The target is the head decoration protein from unclassified Caudoviricetes.

Target sequence: MATSYRQPVVLNTLSAAMGGNMSYESVLVTVTATMQDGSMLIAAGTEAAAADAATVTGIIDFPQFEVGDYQVGDVILVPVVIRDAVVNMGALHFSDAAYGTEALTALATAGVRLQSVTTSFTRN

Starting minibinder sequence: DKAILKKYQRLAEEAAEEATPGSAPALNNFLFVLSIFKEAVETGKASADVTDQLRDALRDAYNEFRQVLEEDRRRHHH

Backbone model:
Amino acid sequence: MATSYRQPVVLNTLSAAMGGNMSYESVLVTVTATMQDGSMLIAAGTEAAAADAATVTGIIDFPQFEVGDYQVGDVILVPVVIRDAVVNMGALHFSDAAYGTEALTALATAGVRLQSVTTSFTRN
Amino acid sequence: DKAILKKYQRLAEEAAEEATPGSAPALNNFLFVLSIFKEAVETGKASADVTDQLRDALRDAYNEFRQVLEEDRRRHHH
Repeated sequence: MATSYRQPVVLNTLSAAMGGNMSYESVLVTVTATMQDGSMLIAAGTEAAAADAATVTGIIDFPQFEVGDYQVGDVILVPVVIRDAVVNMGALHFSDAAYGTEALTALATAGVRLQSVTTSFTRN
Repeated sequence: DKAILKKYQRLAEEAAEEATPGSAPALNNFLFVLSIFKEAVETGKASADVTDQLRDALRDAYNEFRQVLEEDRRRHHH
């Protein structure tokens, strides 16, 4: 376990009527130098840059992910949040710049809700 | 929402003066959420639902900063 201050990506999943974990998909991603837990994705498992904001489809939720454990270009299967979850705003990343409302709007269409937590996990 | 934005912008200025090294991550998170809420209010491009969620997240981020700041001050009181 790392001693760094890593923010949780998913704070809760919204599963009231459907039961189970409907929020996740296993997605093949191509590892990049900037990819991390909380990296936003576009289609085909590509890490999103700020220019891709309107087309964000999901968020990597893989707390054990360390980019140093892989080579850039490796294709791996990772858990991705795609809908009906509460996510931590501070944990979300583009590859190259800060995200804004455009990415959040795209995620909200999928039923992703927002909170912000900066310290080790707190219950909401 | 414009009044709420002005309120938190004023609180952000005060927070920058009060912050300690131990509270800096929470301050940075609060300022980050504030910047996104500002974009939502000023551009009008976010839906009302997203803007409402940002307002709630902003309140929670500020409250977390205050909590961390108070705890840090107690541990390092001189």

All structures and outcomes here are computed, so each statement about binding is a prediction from a modeled interface, not a measurement.

## Design 1: Asn29Tyr, Ile36Tyr, Ala46Tyr

Mutating the binder with Asn29Tyr, Ile36Tyr and Ala46Tyr is predicted to be harmful relative to the template, the best design so far, which here is the starting sequence. In the template's second helix, Asn29 hydrogen-bonds to target Ser116 and Ile36 rests on target Met89 and Tyr99, while loop residue Ala46 meets target Thr101. The variant has no reliable placement on the target. Crowding is plausible, but no single tyrosine can be blamed.

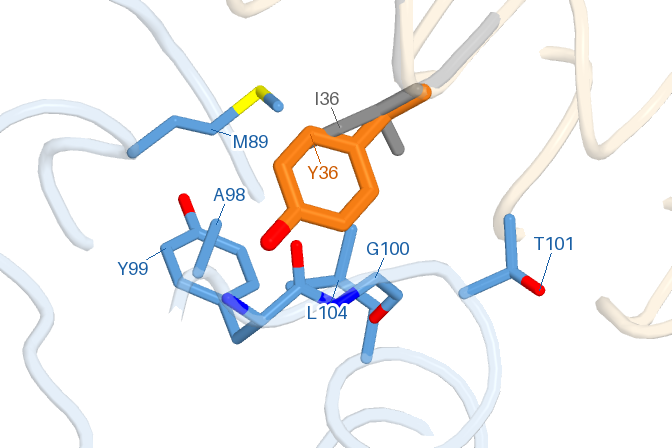
Ile36Tyr overlaid on the template's pose near target Met89 and Tyr99, with the old side chain gray, the new one orange and target residues blue. Dashes in these pictures mark polar contacts in a single prediction; the text goes by what most predictions agree on, which may be fewer bonds.

## Design 2: Leu54Ala

Leu54Ala is expected to reduce affinity. Leu54, in the binder's third helix, lies against target Met89, and with alanine the model finds no convincing complex. A lone methyl group probably leaves this hydrophobic contact unfilled.

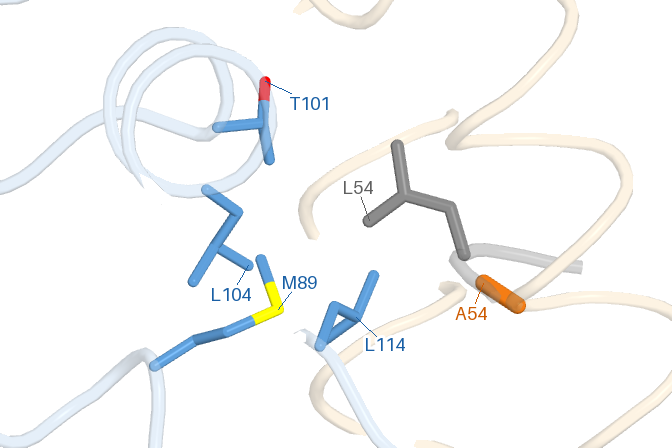
Leu54Ala beside target Met89, Leu104 and Leu114.

## Design 3: Ile36Gln, Leu54Met, Ala57Leu

Together, Ile36Gln, Leu54Met and Ala57Leu are predicted to be harmful. Binder Ile36 and Leu54 both cover target Met89, which Ala57 only grazes, and the variant's position is uncertain. A polar glutamine may suit this greasy patch poorly, though the mutations cannot be separated here.

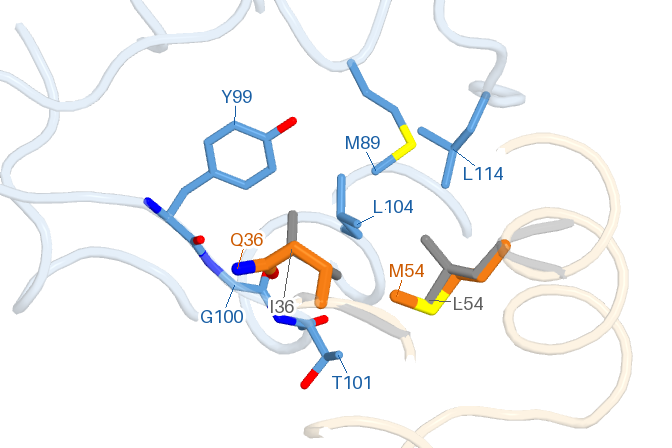
Ile36Gln and Leu54Met superposed on the template's pose near target Met89, Tyr99 and Leu104.

## Design 4: Leu54Met

On its own, Leu54Met is expected to reduce affinity. No dependable binding mode emerges, although methionine is also hydrophobic. Taken with the alanine result, this suggests that leucine's branched shape matters against target Met89.

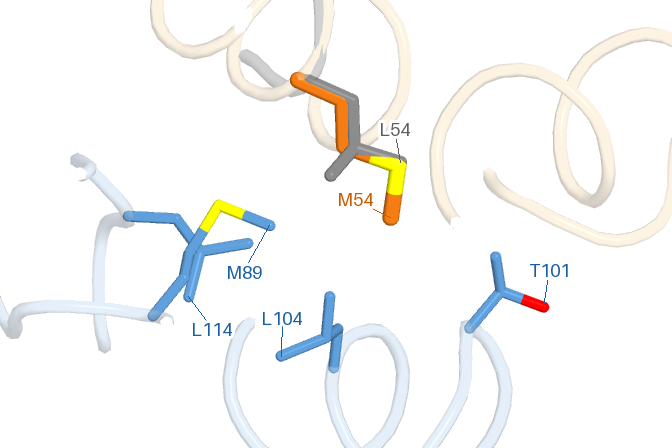
Leu54Met next to target Met89, Leu104 and Leu114.

## Design 5: Asn29Arg

The prediction for Asn29Arg is a harmful one. Binder Asn29 hydrogen-bonds to target Ser116 and leans on Thr118, whereas the arginine variant cannot be placed with confidence. A short amide seems better matched to these small hydroxyl-bearing residues than a long, charged chain.

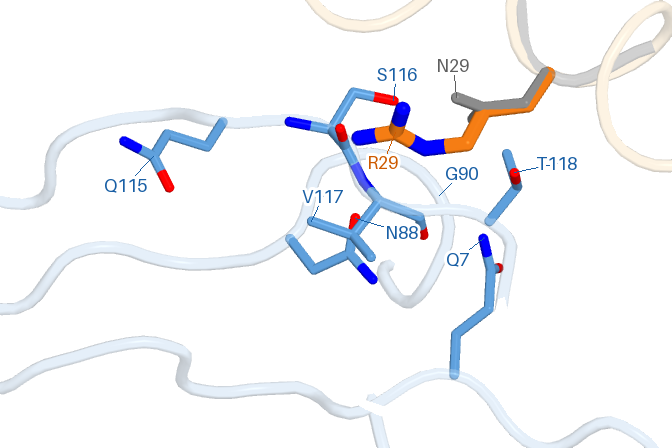
Asn29Arg on the template's pose, near target Ser116 and Thr118.

## Design 6: Gln53Glu

Gln53Glu is predicted to be harmful. From the binder's third helix, Gln53 lies along target Arg113 and hydrogen-bonds to the Leu114 backbone. Glutamate might seem a natural partner for arginine, yet it yields no well-defined complex. Unlike glutamine, it cannot donate a hydrogen bond, which may be what that backbone requires.

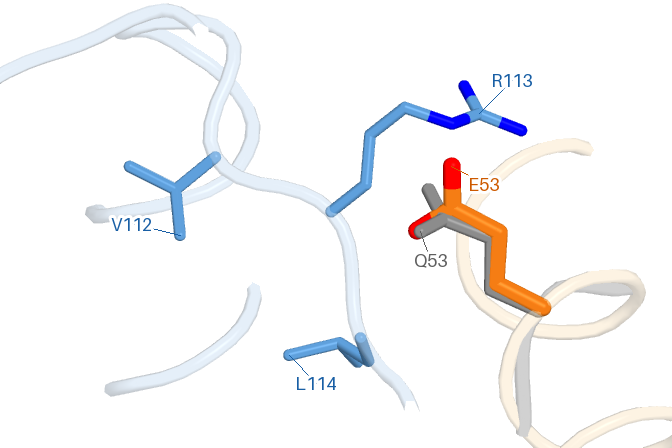
Gln53Glu overlaid on the template's pose beside target Arg113 and Leu114.

## Design 7: Asp49Asn

Asp49Asn is predicted to be harmless but no help, so the template stays. Binder Asp49, in the third helix, only brushes target Arg113, and asparagine makes an equally faint contact with target Ala108. The negative charge appears dispensable here.

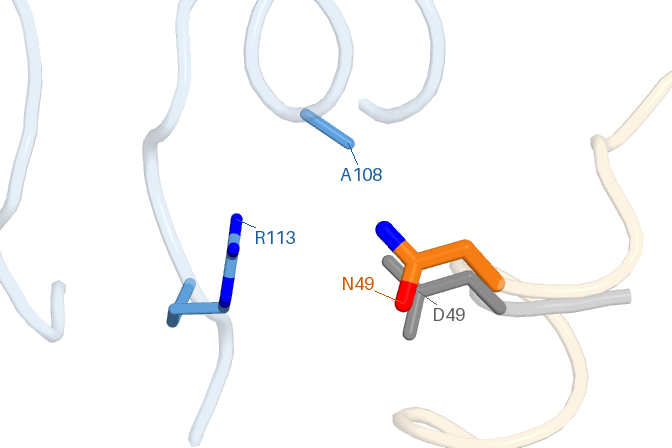
Asp49Asn with target Ala108 and Arg113.

## Design 8: Val33Phe, Glu39Met, Glu64Leu

Affinity is expected to fall with Val33Phe, Glu39Met and Glu64Leu. In the template, Val33 touches target Met89, Glu39 hydrogen-bonds to the side chain and backbone of target Thr101, and Glu64 hydrogen-bonds to target Thr118. The variant finds no settled position. Neither methionine nor leucine can replace those polar bonds, although the bulkier phenylalanine could also be responsible.

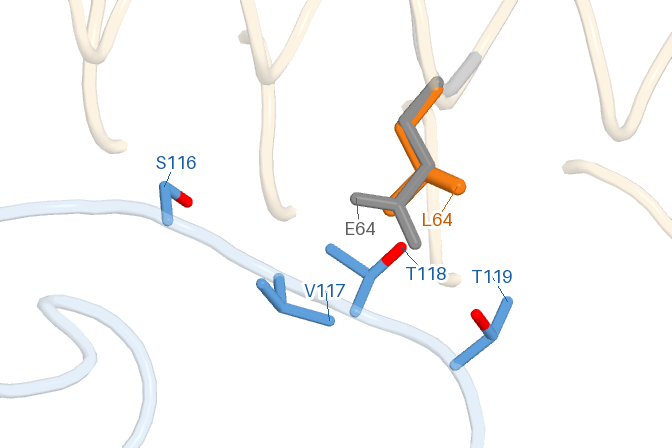
Glu64Leu superposed on the template's pose near target Ser116 and Thr118.

## Design 9: Asp49Lys

Asp49Lys is predicted to be harmful. The binder's aspartate sits at the fringe of target Arg113, and with lysine the modeled complex becomes unreliable. Since neutral asparagine is tolerated, repulsion between positive charges is a reasonable explanation.

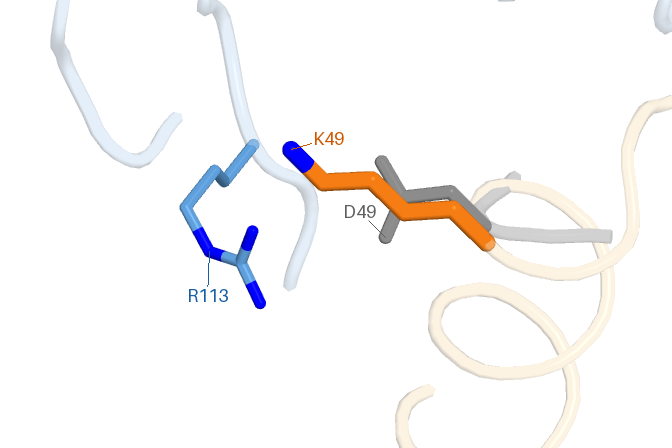
Asp49Lys on the template's pose, beside target Arg113.

## Design 10: Ile36Phe

Ile36Phe is expected to enhance affinity greatly and becomes the template. Isoleucine reaches target Met89 and Tyr99; phenylalanine keeps both and extends to Gly100 and Leu104. Binder Glu39 now also meets target Gly100, and the binder's Ser47 backbone hydrogen-bonds to target Thr105, while binder Phe32 gives up target Tyr99.

The broad, nonpolar ring probably fills this hydrophobic patch more completely. Tyrosine here appears only alongside other mutations in design 1, so its own effect remains unknown.

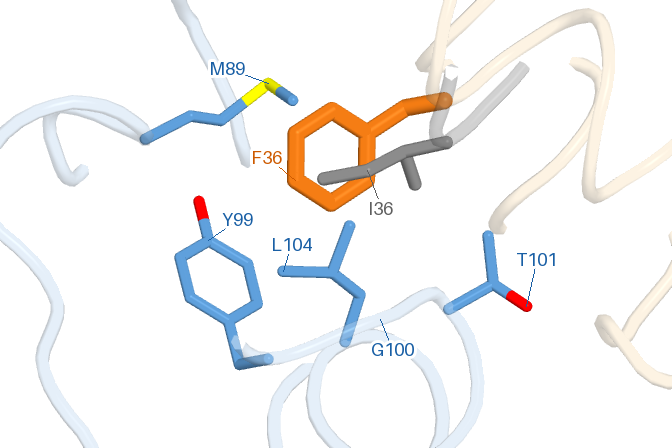
Ile36Phe among target Met89, Tyr99, Gly100 and Leu104.

## Design 11: Asn29Ala, Ala40Arg, Ala46Phe

Combining Asn29Ala, Ala40Arg and Ala46Phe is predicted to be very harmful. Asn29 in the template bonds to both the backbone and side chain of target Ser116, while Ala40 and Ala46 skim target Thr101. No credible complex remains. Lost hydrogen bonds and added bulk near the target's helix could each contribute.

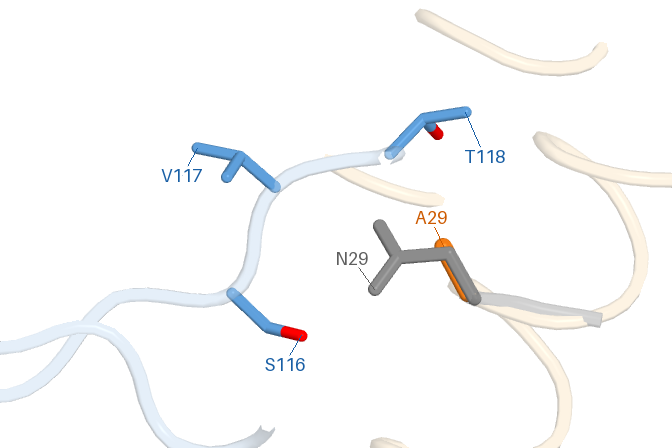
Asn29Ala overlaid on the template's pose near target Ser116 and Thr118.

## Design 12: Ile4Thr

Ile4Thr is expected to leave affinity about the same and is not kept. This position in the binder's first helix makes no persistent target contact with either side chain, which likely explains the indifference.

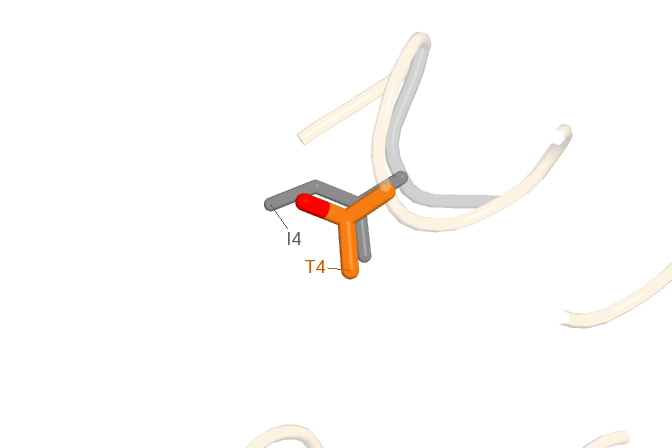
Ile4Thr, with no target residue close enough to draw.

## Design 13: Pro21Asp

With Pro21Asp, the predicted effect is harmless, and the template is unchanged. Neither residue engages the target steadily from this spot in the binder's second helix, so the new charge has no evident partner.

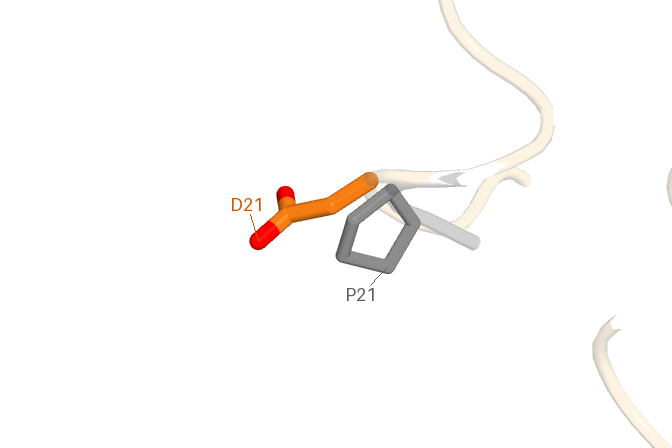
Pro21Asp, with no target residue near enough to show.

## Design 14: Ala26Gln, Asn29Tyr, Leu54Asn

Ala26Gln, Asn29Tyr and Leu54Asn are expected to reduce affinity sharply. Binder Ala26 only grazes target Thr118, but Asn29 supplies the bonds to target Ser116 and Leu54 covers target Met89. The model cannot settle on a complex. Other substitutions at 29 and 54 are unfavorable alone, making these the likelier causes.

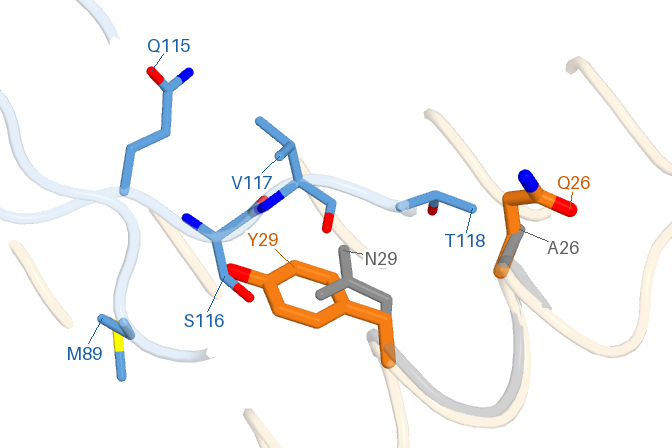
Asn29Tyr and Ala26Gln superposed on the template's pose near target Ser116 and Thr118.

## Design 15: Ala46Tyr

By itself, Ala46Tyr is predicted to be very harmful. The binder's loop alanine lightly touches target Thr101 and Thr105, and tyrosine leaves the binder without a trustworthy placement. There is probably too little room for a ring, which would also fit designs 1 and 11. A light contact need not mean free space.

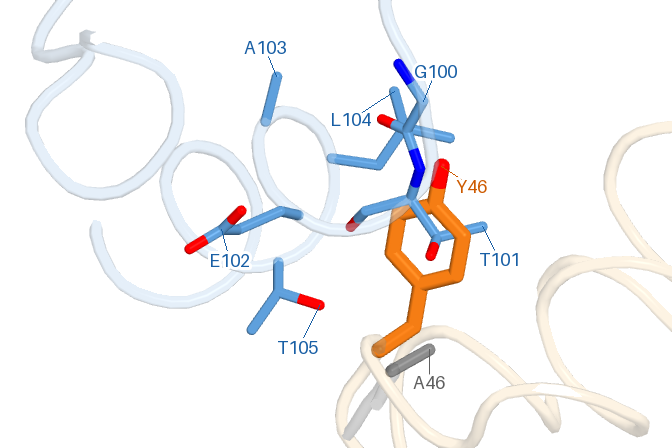
Ala46Tyr on the template's pose, beside target Thr101 and Thr105.

## Design 16: Ala26Ile, Ala40Gly, Glu64Tyr

A large drop in affinity is expected from Ala26Ile, Ala40Gly and Glu64Tyr. On the binder, Ile26 meets target Thr118 more fully than alanine does, Gly40 still skims target Thr101, and Phe36 gains contact with that threonine. However, Tyr64 trades glutamate's hydrogen bond to target Thr118 for a glancing touch. That loss, or glycine loosening the second helix, may outweigh the added packing.

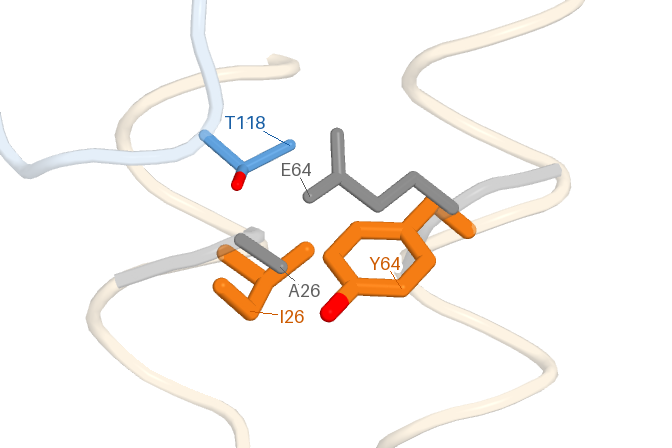
Glu64Tyr and Ala26Ile around target Thr118.

## Design 17: Ala40Ser

Ala40Ser is predicted to be harmless, without a gain that would carry it forward. Like alanine, the binder's serine only brushes target Thr101, and its hydroxyl picks up no hydrogen bond to the target.

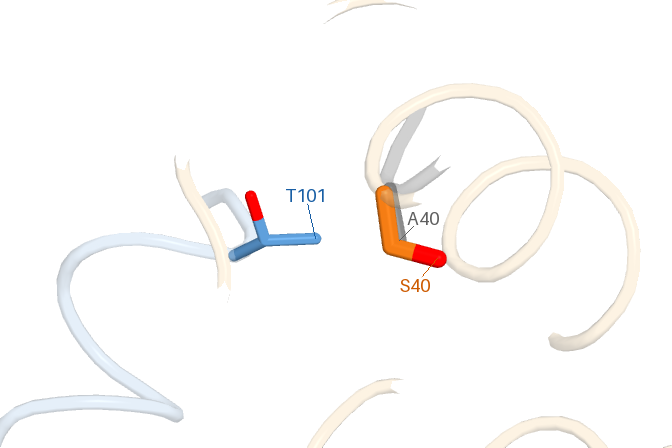
Ala40Ser next to target Thr101.

## Design 18: Ala16Glu, Thr51Val, Ala57Ile

Ala16Glu, Thr51Val and Ala57Ile together are expected to enhance affinity, and all three enter the template. Binder positions 16 and 51 have no lasting target contact before or after. In the third helix, Ile57 reaches target Leu114, which alanine does not, and binder Phe36 adds target Thr101.

The new hydrophobic pairing is the most visible explanation, but no variant isolates it. Leu57 in design 3 offers little guidance, since it comes with the unfavorable Leu54Met.

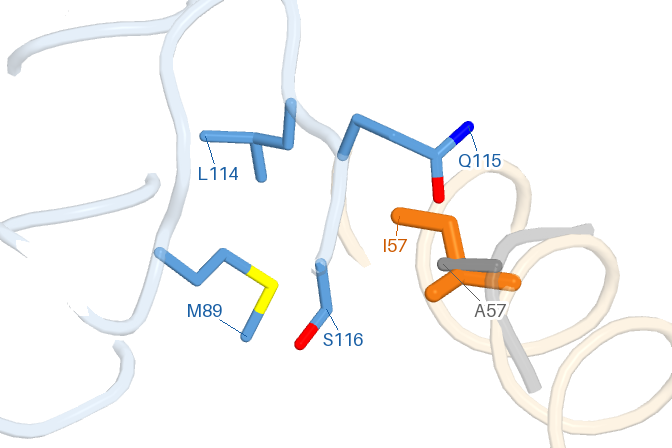
Ala57Ile near target Met89 and Leu114.

## Design 19: Phe32Glu

Phe32Glu is predicted to be strongly harmful. From the binder's second helix, Phe32 covers target Met89 and Gly90; glutamate leaves both and meets target Phe121. Binder Asn28 and Phe36 also pick up Phe121, while binder Asn29 loses its packing against target Ser116 and its hydrogen bond to Thr118. Replacing a hydrophobic ring with a charge appears to rearrange the interface, and the new contacts evidently do not compensate.

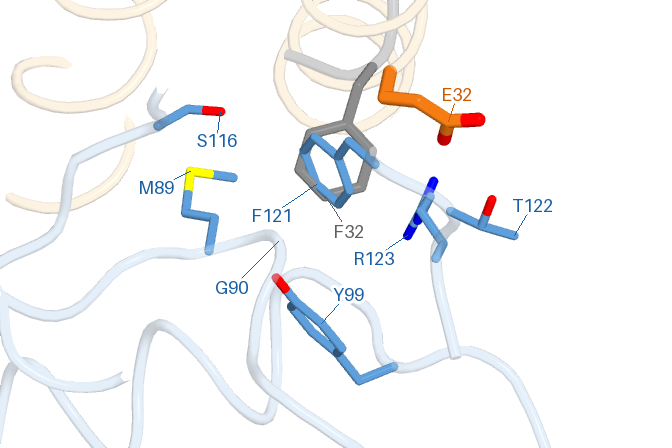
Phe32Glu with target Met89, Gly90 and Phe121.

## What the predictions favor

The best design overall is design 18, which carries Ala16Glu, Ile36Phe, Thr51Val and Ala57Ile. It is predicted to bind far better than the starting sequence, with a confidently modeled interface.

Final sequence: DKAILKKYQRLAEEAEEEATPGSAPALNNFLFVLSFFKEAVETGKASADVVDQLRDILRDAYNEFRQVLEEDRRRHHH

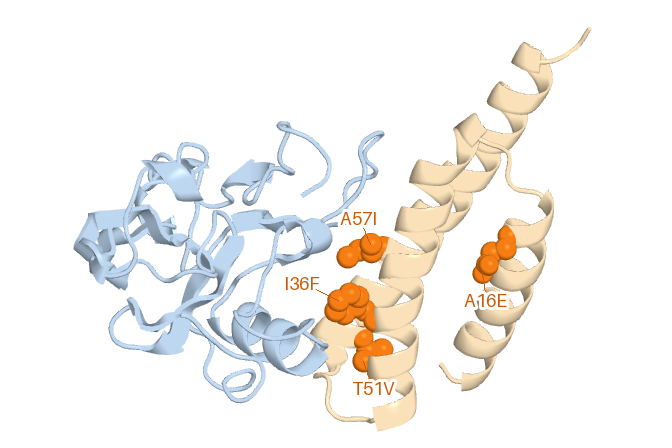
The final complex, with the target pale blue, the binder pale orange and side chains that differ from the start as orange spheres.

The predictions favor a well-fitted hydrophobic center around target Met89, formed by binder Phe32, Phe36 and Leu54. Phe36, which also spans target Tyr99 to Thr101 and Leu104, gives the clearest single gain. Binder Val50 covers target Leu104 and Thr105, and Ile57 extends the nonpolar surface to target Leu114, though its individual benefit is inferred.

Around this center, the models favor specific polar partners: binder amides at Asn29 for target Ser116 and Thr118, and at Gln53 for the target Leu114 backbone. Binder Glu39 and Glu64 bond to target Thr101 and Thr118, respectively, but are mutated only in combinations. Binder Asp49 forms a salt bridge with target Arg113 in the final model, although asparagine is tolerated in the starting design.

On the binder, the predictions argue against a negative charge at 32 or 53, a positive charge at 29 or 49, a smaller or unbranched replacement for Leu54, and a bulky ring at 46, where the small alanine is best kept.